# Interface mutations in a minibinder against a Fusobacterium flavodoxin-like protein

The starting design was a three-helix minibinder of 71 residues, modelled against a flavodoxin-like domain-containing protein from Fusobacterium.

Target sequence: MKKSLIVYYSLSGLTKKVVDVLKKFTDADIYEIDLEKPYSRLTAYTIGLGHCKTGYEPIIRNDIDLSDYDKIFIGGPAWWFTYAPPIHSFIKKYDLSDKVIYPFGTATSNFGSYFERFTKECKAKEMKKPLKIFKSTFKNNLEDTVKAWLDEEYIK

Starting design: MSYKDMTKEQLKEKIKELLKKRIKIQDIENPGPVTADEFAEDLDEFTVEELQYIYKVMVNDDKEYLKPYLN

In silico complex, binder last:
Amino acid sequence: MKKSLIVYYSLSGLTKKVVDVLKKFTDADIYEIDLEKPYSRLTAYTIGLGHCKTGYEPIIRNDIDLSDYDKIFIGGPAWWFTYAPPIHSFIKKYDLSDKVIYPFGTATSNFGSYFERFTKECKAKEMKKPLKIFKSTFKNNLEDTVKAWLDEEYIK
Amino acid sequence: MSYKDMTKEQLKEKIKELLKKRIKIQDIENPGPVTADEFAEDLDEFTVEELQYIYKVMVNDDKEYLKPYLN
């Protein structure tokens, strides 16, 4: 039986908090995207805008074999009203066409084109409805929100 | 006037002014408040030539991608 995998990128740690909840409920394996040249807060706010808008592909330093996984959660922070460049690098580097993809993300208040663009660019066997986590969700409802989404979209 | 003639301190101040706008437009998944002044030490670690590049890119990208927020 093939396993589930959580693929993520997090700069500030907010996406990581969502991953911890996903791990708790799914017991999936975890893959954190590690970049050869990491972003800082400064570079995310400065050169990161152009990176997000142009589809820049930062180099992923850590490799993974996806052959044992059929269900893959993929998520990161919203930057500049779209998904962050490390997420772009992952979906361009790996063949996901035979996988069921569970997209998720974290934002302050606005995902912009994050999931529209992600769905267009990520060639998957099946694309689930996205889990959209806002900063306010962390205060009150994170576990309940994640659990409800998993009950609806994720079948073990 | 030109970024090529600016001192390092002038470049840092110009970049901070652009950051103030960007912080208002996009809070890049940060659990607390972020101000342009919090980047002062980060900016000090770049050379004048690196700051020239960052500034040039920021000015161009603001015009290209942040136009709706310049009203």

The binder's helices lay against a helical stretch of the target running from R41 to K53. The loop after helix 1 reached into a neighbouring site, where binder I28 met target A44, Y45, W79 and W80, and binder E29 hydrogen-bonded to target S12, T15 and T106.

All structures and binding effects here were computed and would need testing by experiment. Each mutant was made from, and compared with, the best design up to that point, called the incumbent.

## 1. E to S at position 38

Binder E38, in helix 2, only grazed target R41. The predicted outcome of mutating it to serine was better engagement of the target. S38 hydrogen-bonded to that arginine through both backbone and side chain, and binder D42 gained a salt bridge to it. The shorter side chain probably let the arginine settle against helix 2. This mutant became the incumbent.

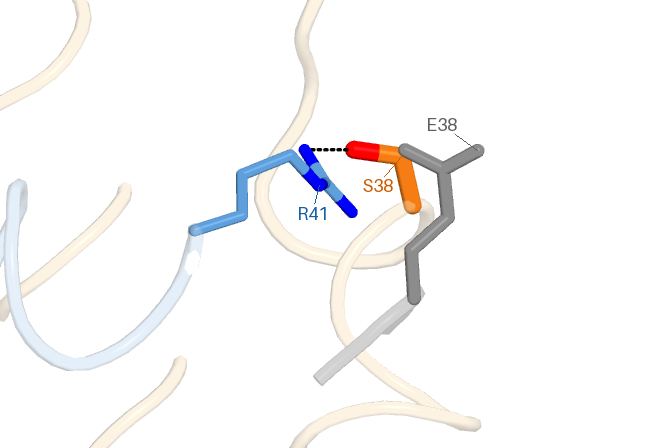
E to S at position 38 beside target R41, with the old side chain in gray, the new one in orange and the target in blue. In every panel, a dashed line is a polar contact in that particular model; the description keeps to bonds found in a majority of the models.

## 2. P to L at position 31

In the incumbent's loop, P31 rested on target S12 and made a backbone hydrogen bond to target K135. According to the model, leucine likely had little effect on binding, and it was not kept. L31 touched target S12 and L14 but lacked the hydrogen bond, so the gain and loss may have cancelled.

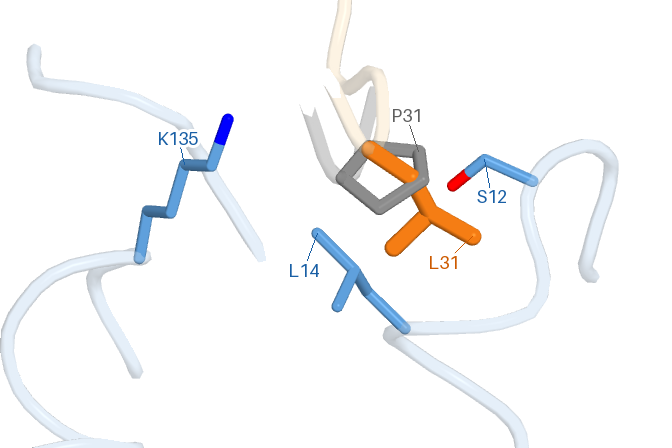
P to L at position 31, with target S12, L14 and K135.

## 3. R to L at position 22 and L to I at position 66

Binder R22, in helix 1, hydrogen-bonded to the backbone of target Y45 and T46. Both it and binder L66, in helix 3, lay against target L49 and W80. Predicted binding moved downward, and the incumbent stood. L22 retained only target W80, and I66 only target L49. Leucine's side chain cannot donate hydrogen bonds, a plausible cause, although this mutant did not separate the two mutations.

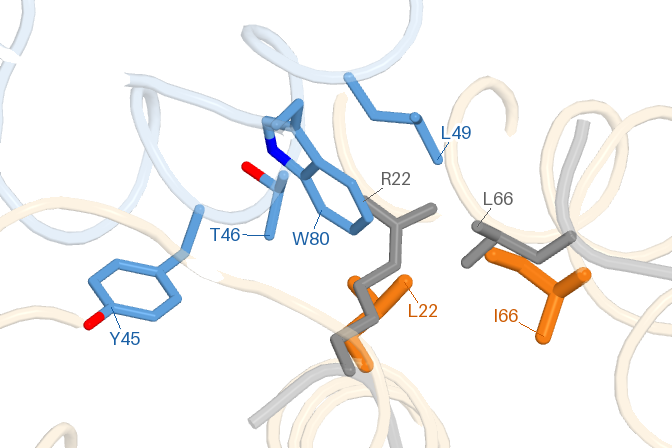
R to L at position 22 and L to I at position 66, with target Y45, T46, L49 and W80.

## 4. D to G at position 27 and E to D at position 29

In the binder's loop, D27 hydrogen-bonded to target Y45 and T108, and E29 to target S12, T15 and T106. The pair of mutations was expected to weaken binding greatly and was dropped. The mutant could not be placed reliably on the target, leaving its contacts unknown. Aspartate may have fallen short of the target's hydroxyl groups, while glycine may have loosened the loop.

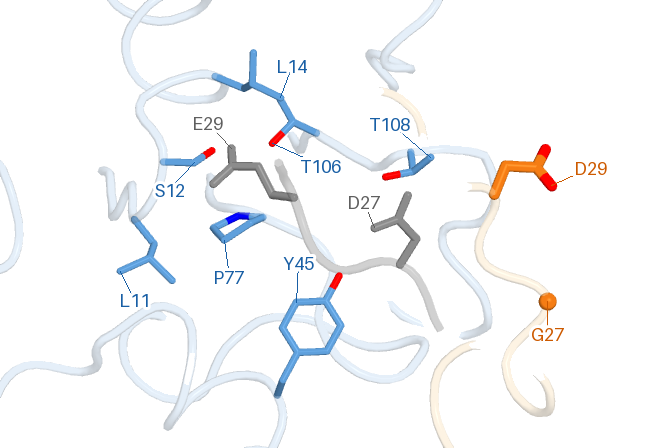
D to G at position 27 and E to D at position 29, overlaid on the earlier design's pose near target S12, Y45, T106 and T108.

## 5. P to N at position 31

Binder P31, which contacted target S12 and K135, was exchanged for a small polar residue. With asparagine in place, the binder was predicted to outbind the incumbent, and the mutation was carried forward. N31 touched target S12 and L14, while binder N30 gained a hydrogen bond to target K135. Leucine had reached the same two residues without benefit, so the gain perhaps came through the neighbour's new bond.

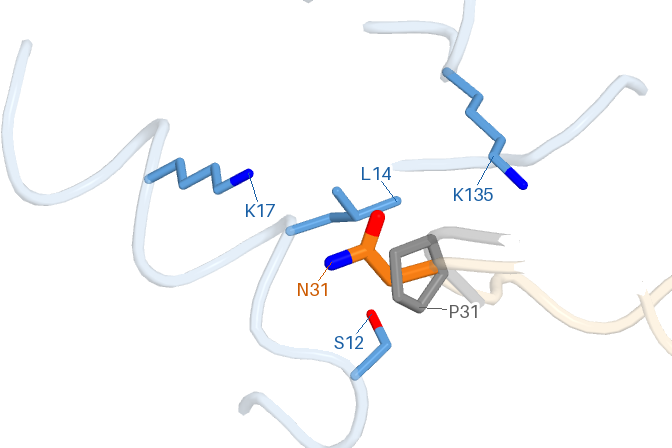
P to N at position 31, with target S12, L14, K17 and K135.

## 6. Q to M at position 26

Binder Q26, just past helix 1, lay against target W80 and F81. The computed outcome of placing methionine there was essentially no change, and the incumbent remained. M26 met the same two rings, suggesting that a more hydrophobic side chain of similar length added little.

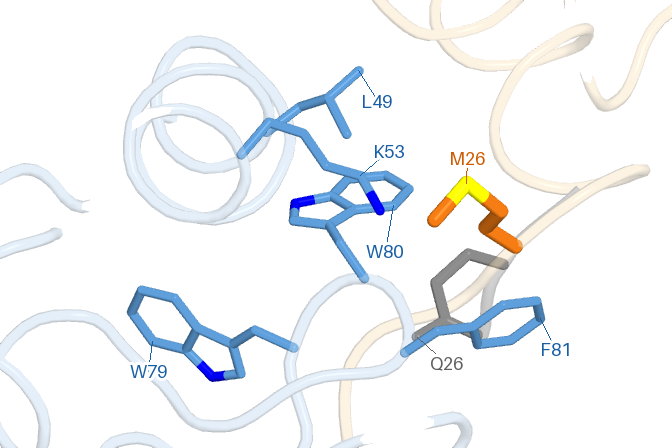
Q to M at position 26, with target W79, W80 and F81.

## 7. F to Y at position 39

Binder F39, in helix 2, nestled among target R41, L42 and Y45. By the model's account, tyrosine likely diminished binding by a wide margin, so phenylalanine stayed. Y39 kept the same partners, but hydrogen bonds were lost from binder E29, N30 and S38 to target T15, K135 and R41, respectively. Fitting the extra hydroxyl into a snug, largely nonpolar site may have strained the wider interface.

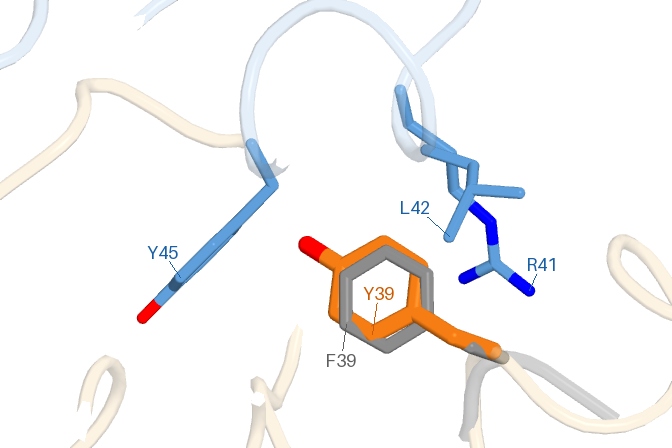
F to Y at position 39, with target R41, L42 and Y45.

## 8. R to I at position 22

Binder R22 bonded to the target backbone at Y45 and T46 and leaned on target L49 and W80. With isoleucine, the direction of predicted binding was downward, and arginine was retained. I22 reached only target W80, and binder L19, I23 and I25 also lost contacts. As with the earlier leucine, a shorter nonpolar side chain seemed unable to replace arginine's hold on the target helix.

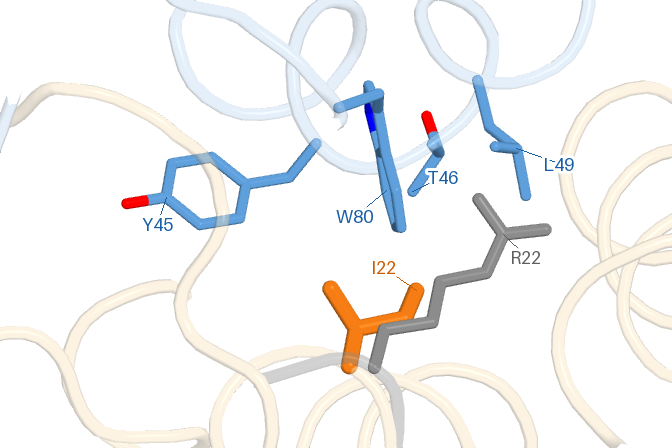
R to I at position 22, with target Y45, T46, L49 and W80.

## 9. V to F at position 34

Binder V34, in the loop leading to helix 2, touched target Y45. Phenylalanine was expected to weaken binding and was not adopted. F34 reached target R41 as well as Y45, but binder N30 lost a hydrogen bond to target T108. The bulky ring may have disturbed the loop enough to outweigh its added contact.

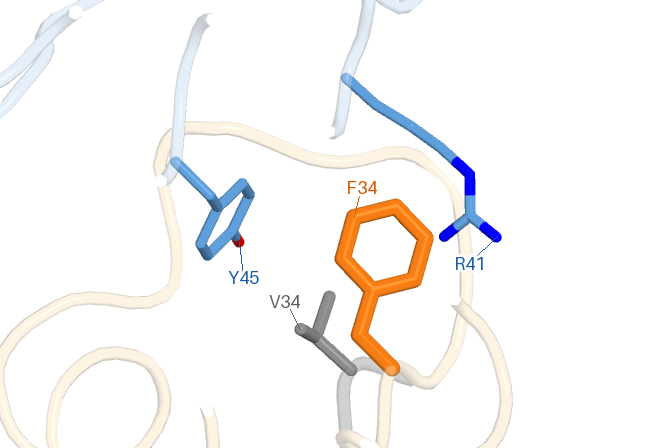
V to F at position 34, with target R41 and Y45.

## 10. E to I at position 29 and F to D at position 39

Binder E29 bonded to target S12, T15, T106 and A78, while binder F39 sat against target R41, L42 and Y45. With both mutations in place, the modelled binder fell far short of the incumbent and was set aside. Its pose shifted, I29 found no lasting contact, and D39 merely brushed target R41. A nonpolar residue in a polar site and a charge in a nonpolar one could each have contributed.

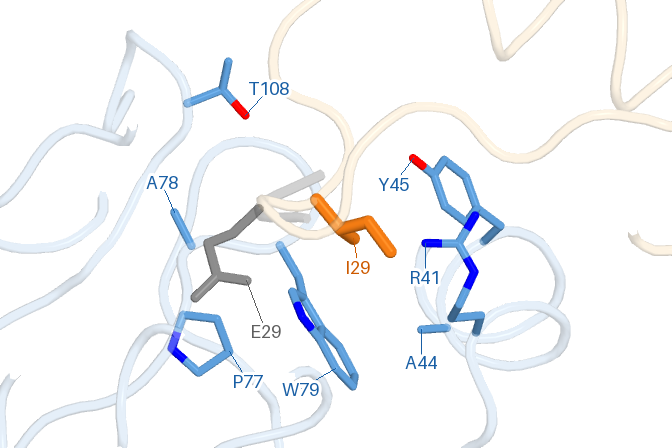
E to I at position 29, with target Y45, P77, A78, W79 and T108.

## 11. D to P at position 27 and N to P at position 31

In this incumbent, D27 made only faint contact with target Y45 and T108, and N31 rested on target S12 and L14. The predicted outcome of the two prolines was an improvement, and both were carried forward.

P27 lay against target Y45 and W80 and formed a hydrogen bond between its backbone and that of W80. P31 kept the asparagine's partners and regained the backbone bond to target K135, while binder Q26 left target W80 and F81 to bond with target S109. Proline restricts backbone motion and may have held the loop in a suitable shape, but neither mutation was tested alone in this background.

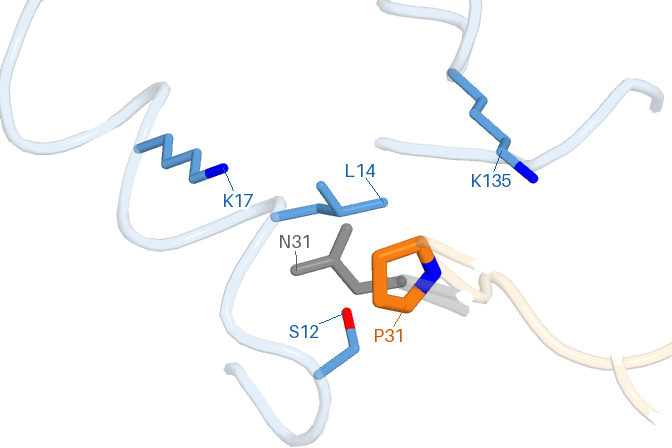
N to P at position 31, with target S12, L14, K17 and K135.

## 12. D to E at position 42

Binder D42, in helix 2, formed a salt bridge with target R41 and touched target L42. The model indicated that glutamate likely made no real difference to binding, so aspartate stayed. The longer side chain traded the salt bridge for hydrogen bonds to target S40 and the backbone of target L42, apparently an even exchange.

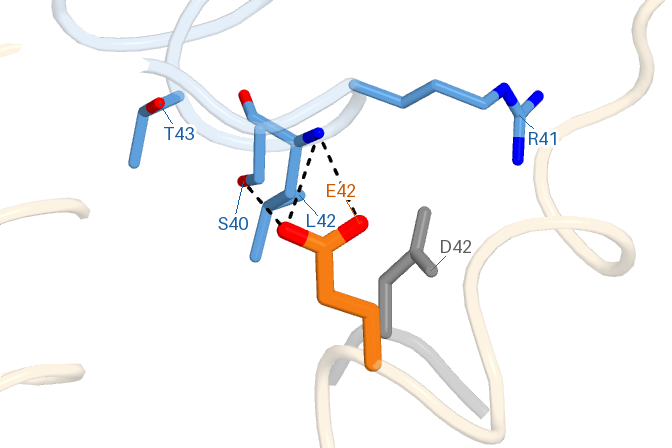
D to E at position 42, with target S40, R41, L42 and T43.

## 13. F to Q at position 39

The ring of binder F39, contacting target R41, L42 and Y45, gave way to a flexible amide. Computed binding went down, and the incumbent was kept. Q39 no longer reached target L42, and binder S38 and D42 lost their bonds to target R41. The ring probably both covered the nonpolar surface and helped position that arginine for its polar partners.

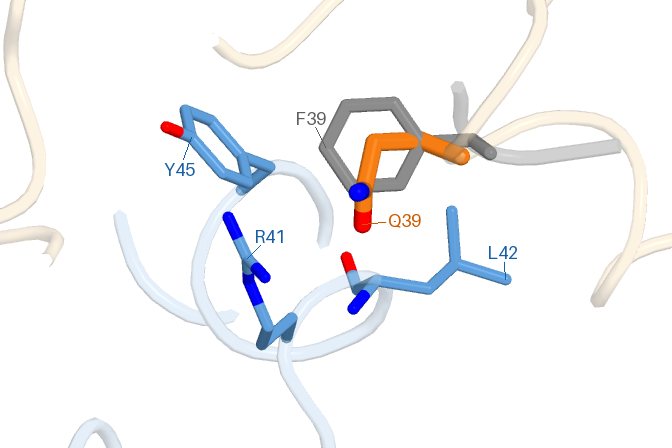
F to Q at position 39, with target R41, L42 and Y45.

## 14. G to E at position 32

Binder G32, in the loop, lay just within reach of target K135. Glutamate was expected to leave binding about as it was, and was not retained. Despite its opposite charge, E32 also made only marginal contact with the lysine, perhaps because it remained mostly in solvent.

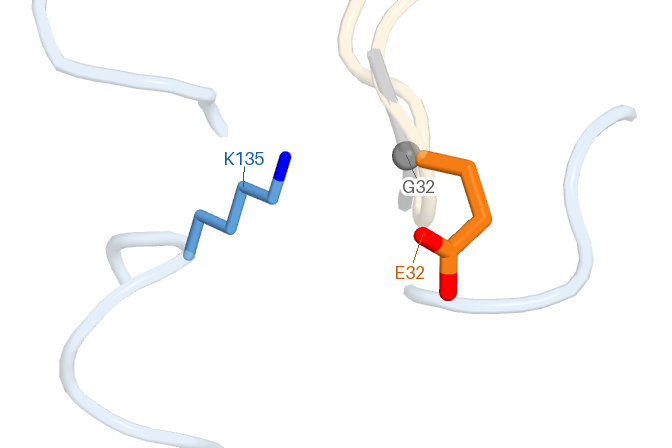
G to E at position 32, with target K135.

## 15. E to D at position 29 and L to K at position 43

The side chain of binder E29 bonded to target S12, T15 and T106, and binder L43, in helix 2, touched target L42. Carrying both mutations, the binder was predicted to underperform the incumbent severely, and neither was kept. D29 held target T106 and reached the backbone of T108 but lost S12 and T15, while K43 had no stable partner. Both the shortened acid and the lost hydrophobic contact were plausible causes.

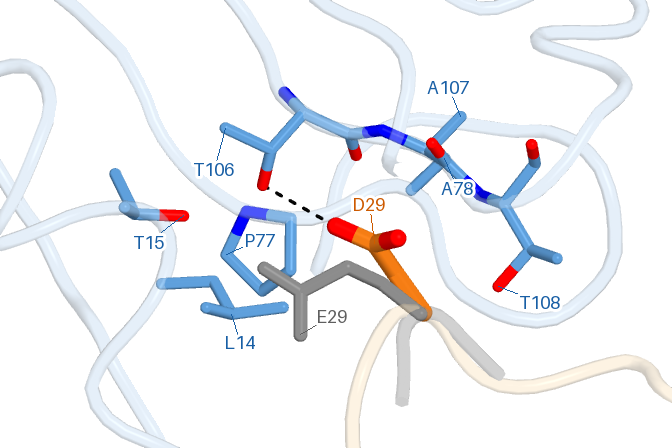
E to D at position 29, with target T15, P77, T106, A107 and T108.

## 16. P to F at position 27 and F to L at position 46

Binder P27 sat against target Y45 and W80, and binder F46, in the loop after helix 2, covered target L42 and T43. The modelled outcome for target engagement was a loss, leaving the incumbent in place. F27 contacted target F81 instead and lacked the backbone bond to target W80, while L46 scarcely reached target L42. Poorer fit at either site could have been responsible.

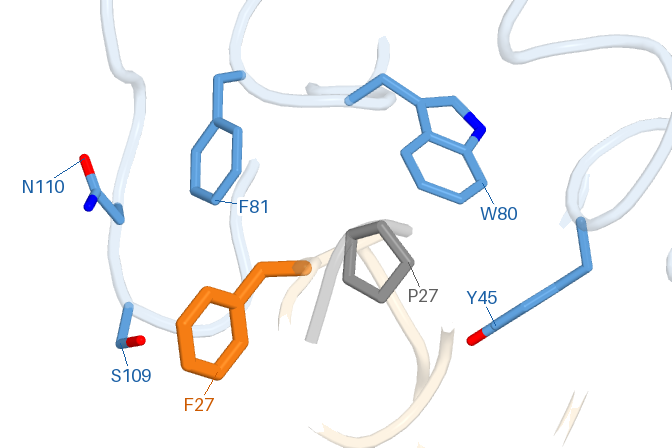
P to F at position 27, with target Y45, W80 and F81.

## 17. F to Y at position 39 and L to A at position 66

Binder F39 contacted target R41, L42 and Y45, and binder L66 contacted target L49 and W80. According to the model, the pair likely diminished binding sharply, and it was discarded. A66 hardly met target L49. Y39 kept its neighbours, but binder S38 again lost a hydrogen bond to target R41. Given its earlier effect alone, tyrosine could have accounted for much of the decline.

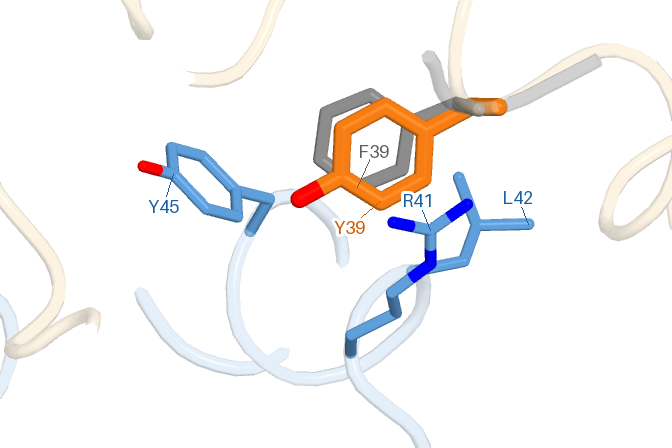
F to Y at position 39, with target R41, L42 and Y45.

## 18. L to A at position 66

Binder L66, lying on target L49 and W80, was next shortened on its own. Predicted binding moved in neither direction, and the incumbent stood. A66 kept only a glancing contact with target L49, while binder Y65 picked up target T54. The leucine therefore seemed dispensable, which pointed to tyrosine as the main liability in the preceding mutant.

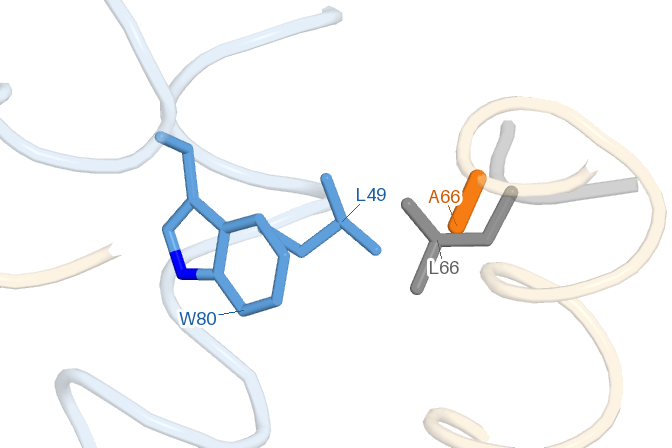
L to A at position 66, with target L49 and W80.

## 19. Y to F at position 65

Binder Y65, in helix 3, rested on target L49 and K53. Removing its hydroxyl was expected to leave binding much the same, and tyrosine stayed. F65 kept both contacts and added target G50 and T54, suggesting that neither the hydroxyl nor the extra packing mattered much at this edge.

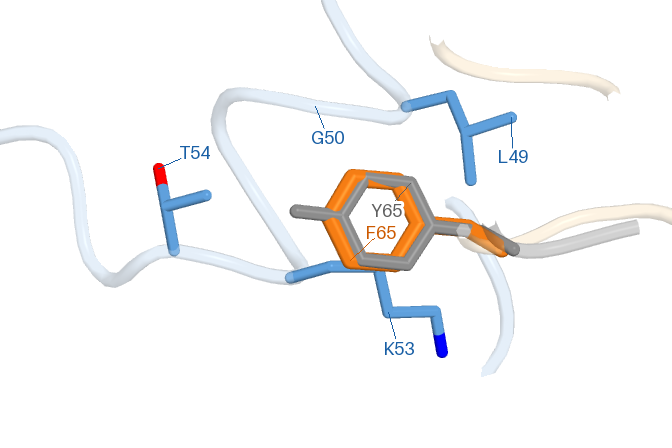
Y to F at position 65, with target L49, G50, K53 and T54.

## The final design and what the target favored

Mutant 11 was the best design overall and was predicted to bind far better than the start, with a confidently modelled interface. It carried D to P at position 27 and E to S at position 38, position 31 having returned to proline.

Final design: MSYKDMTKEQLKEKIKELLKKRIKIQPIENPGPVTADSFAEDLDEFTVEELQYIYKVMVNDDKEYLKPYLN

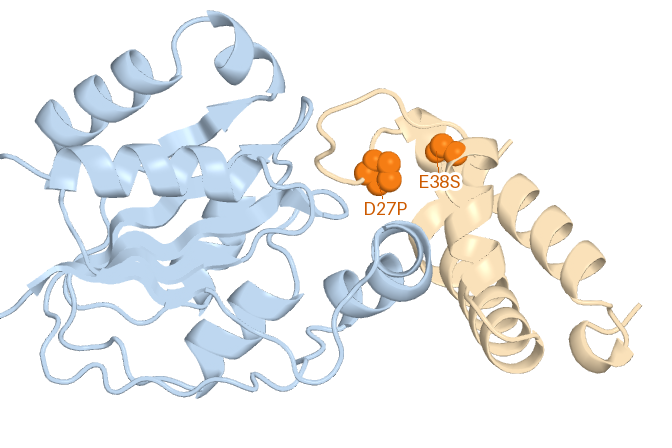
The final complex, with the target in pale blue, the binder in pale orange and side chains that differ from the start as orange spheres.

The predictions favored a binder that gripped the target's helical stretch while setting a loop into the adjacent polar site. Against the helix, they preferred phenylalanine at binder position 39, on target R41, L42 and Y45, and a small hydrogen-bonding serine at 38, beside target R41. Arginine at binder position 22 supplied the reach and donors to bond with the target backbone. In the binder's loop, they favored a full-length glutamate at 29 among target S12, T15 and T106, and prolines at 27 and 31, although positions 27 and 29 were changed only in double mutants.

The substitutions tried alone at binder positions 26, 32, 42, 65 and 66 made little predicted difference. The predictions argued against a polar group at 39, even a single added hydroxyl, and against an aliphatic residue at 22, a bulky ring at 34 and, less directly, a shorter or nonpolar side chain at 29.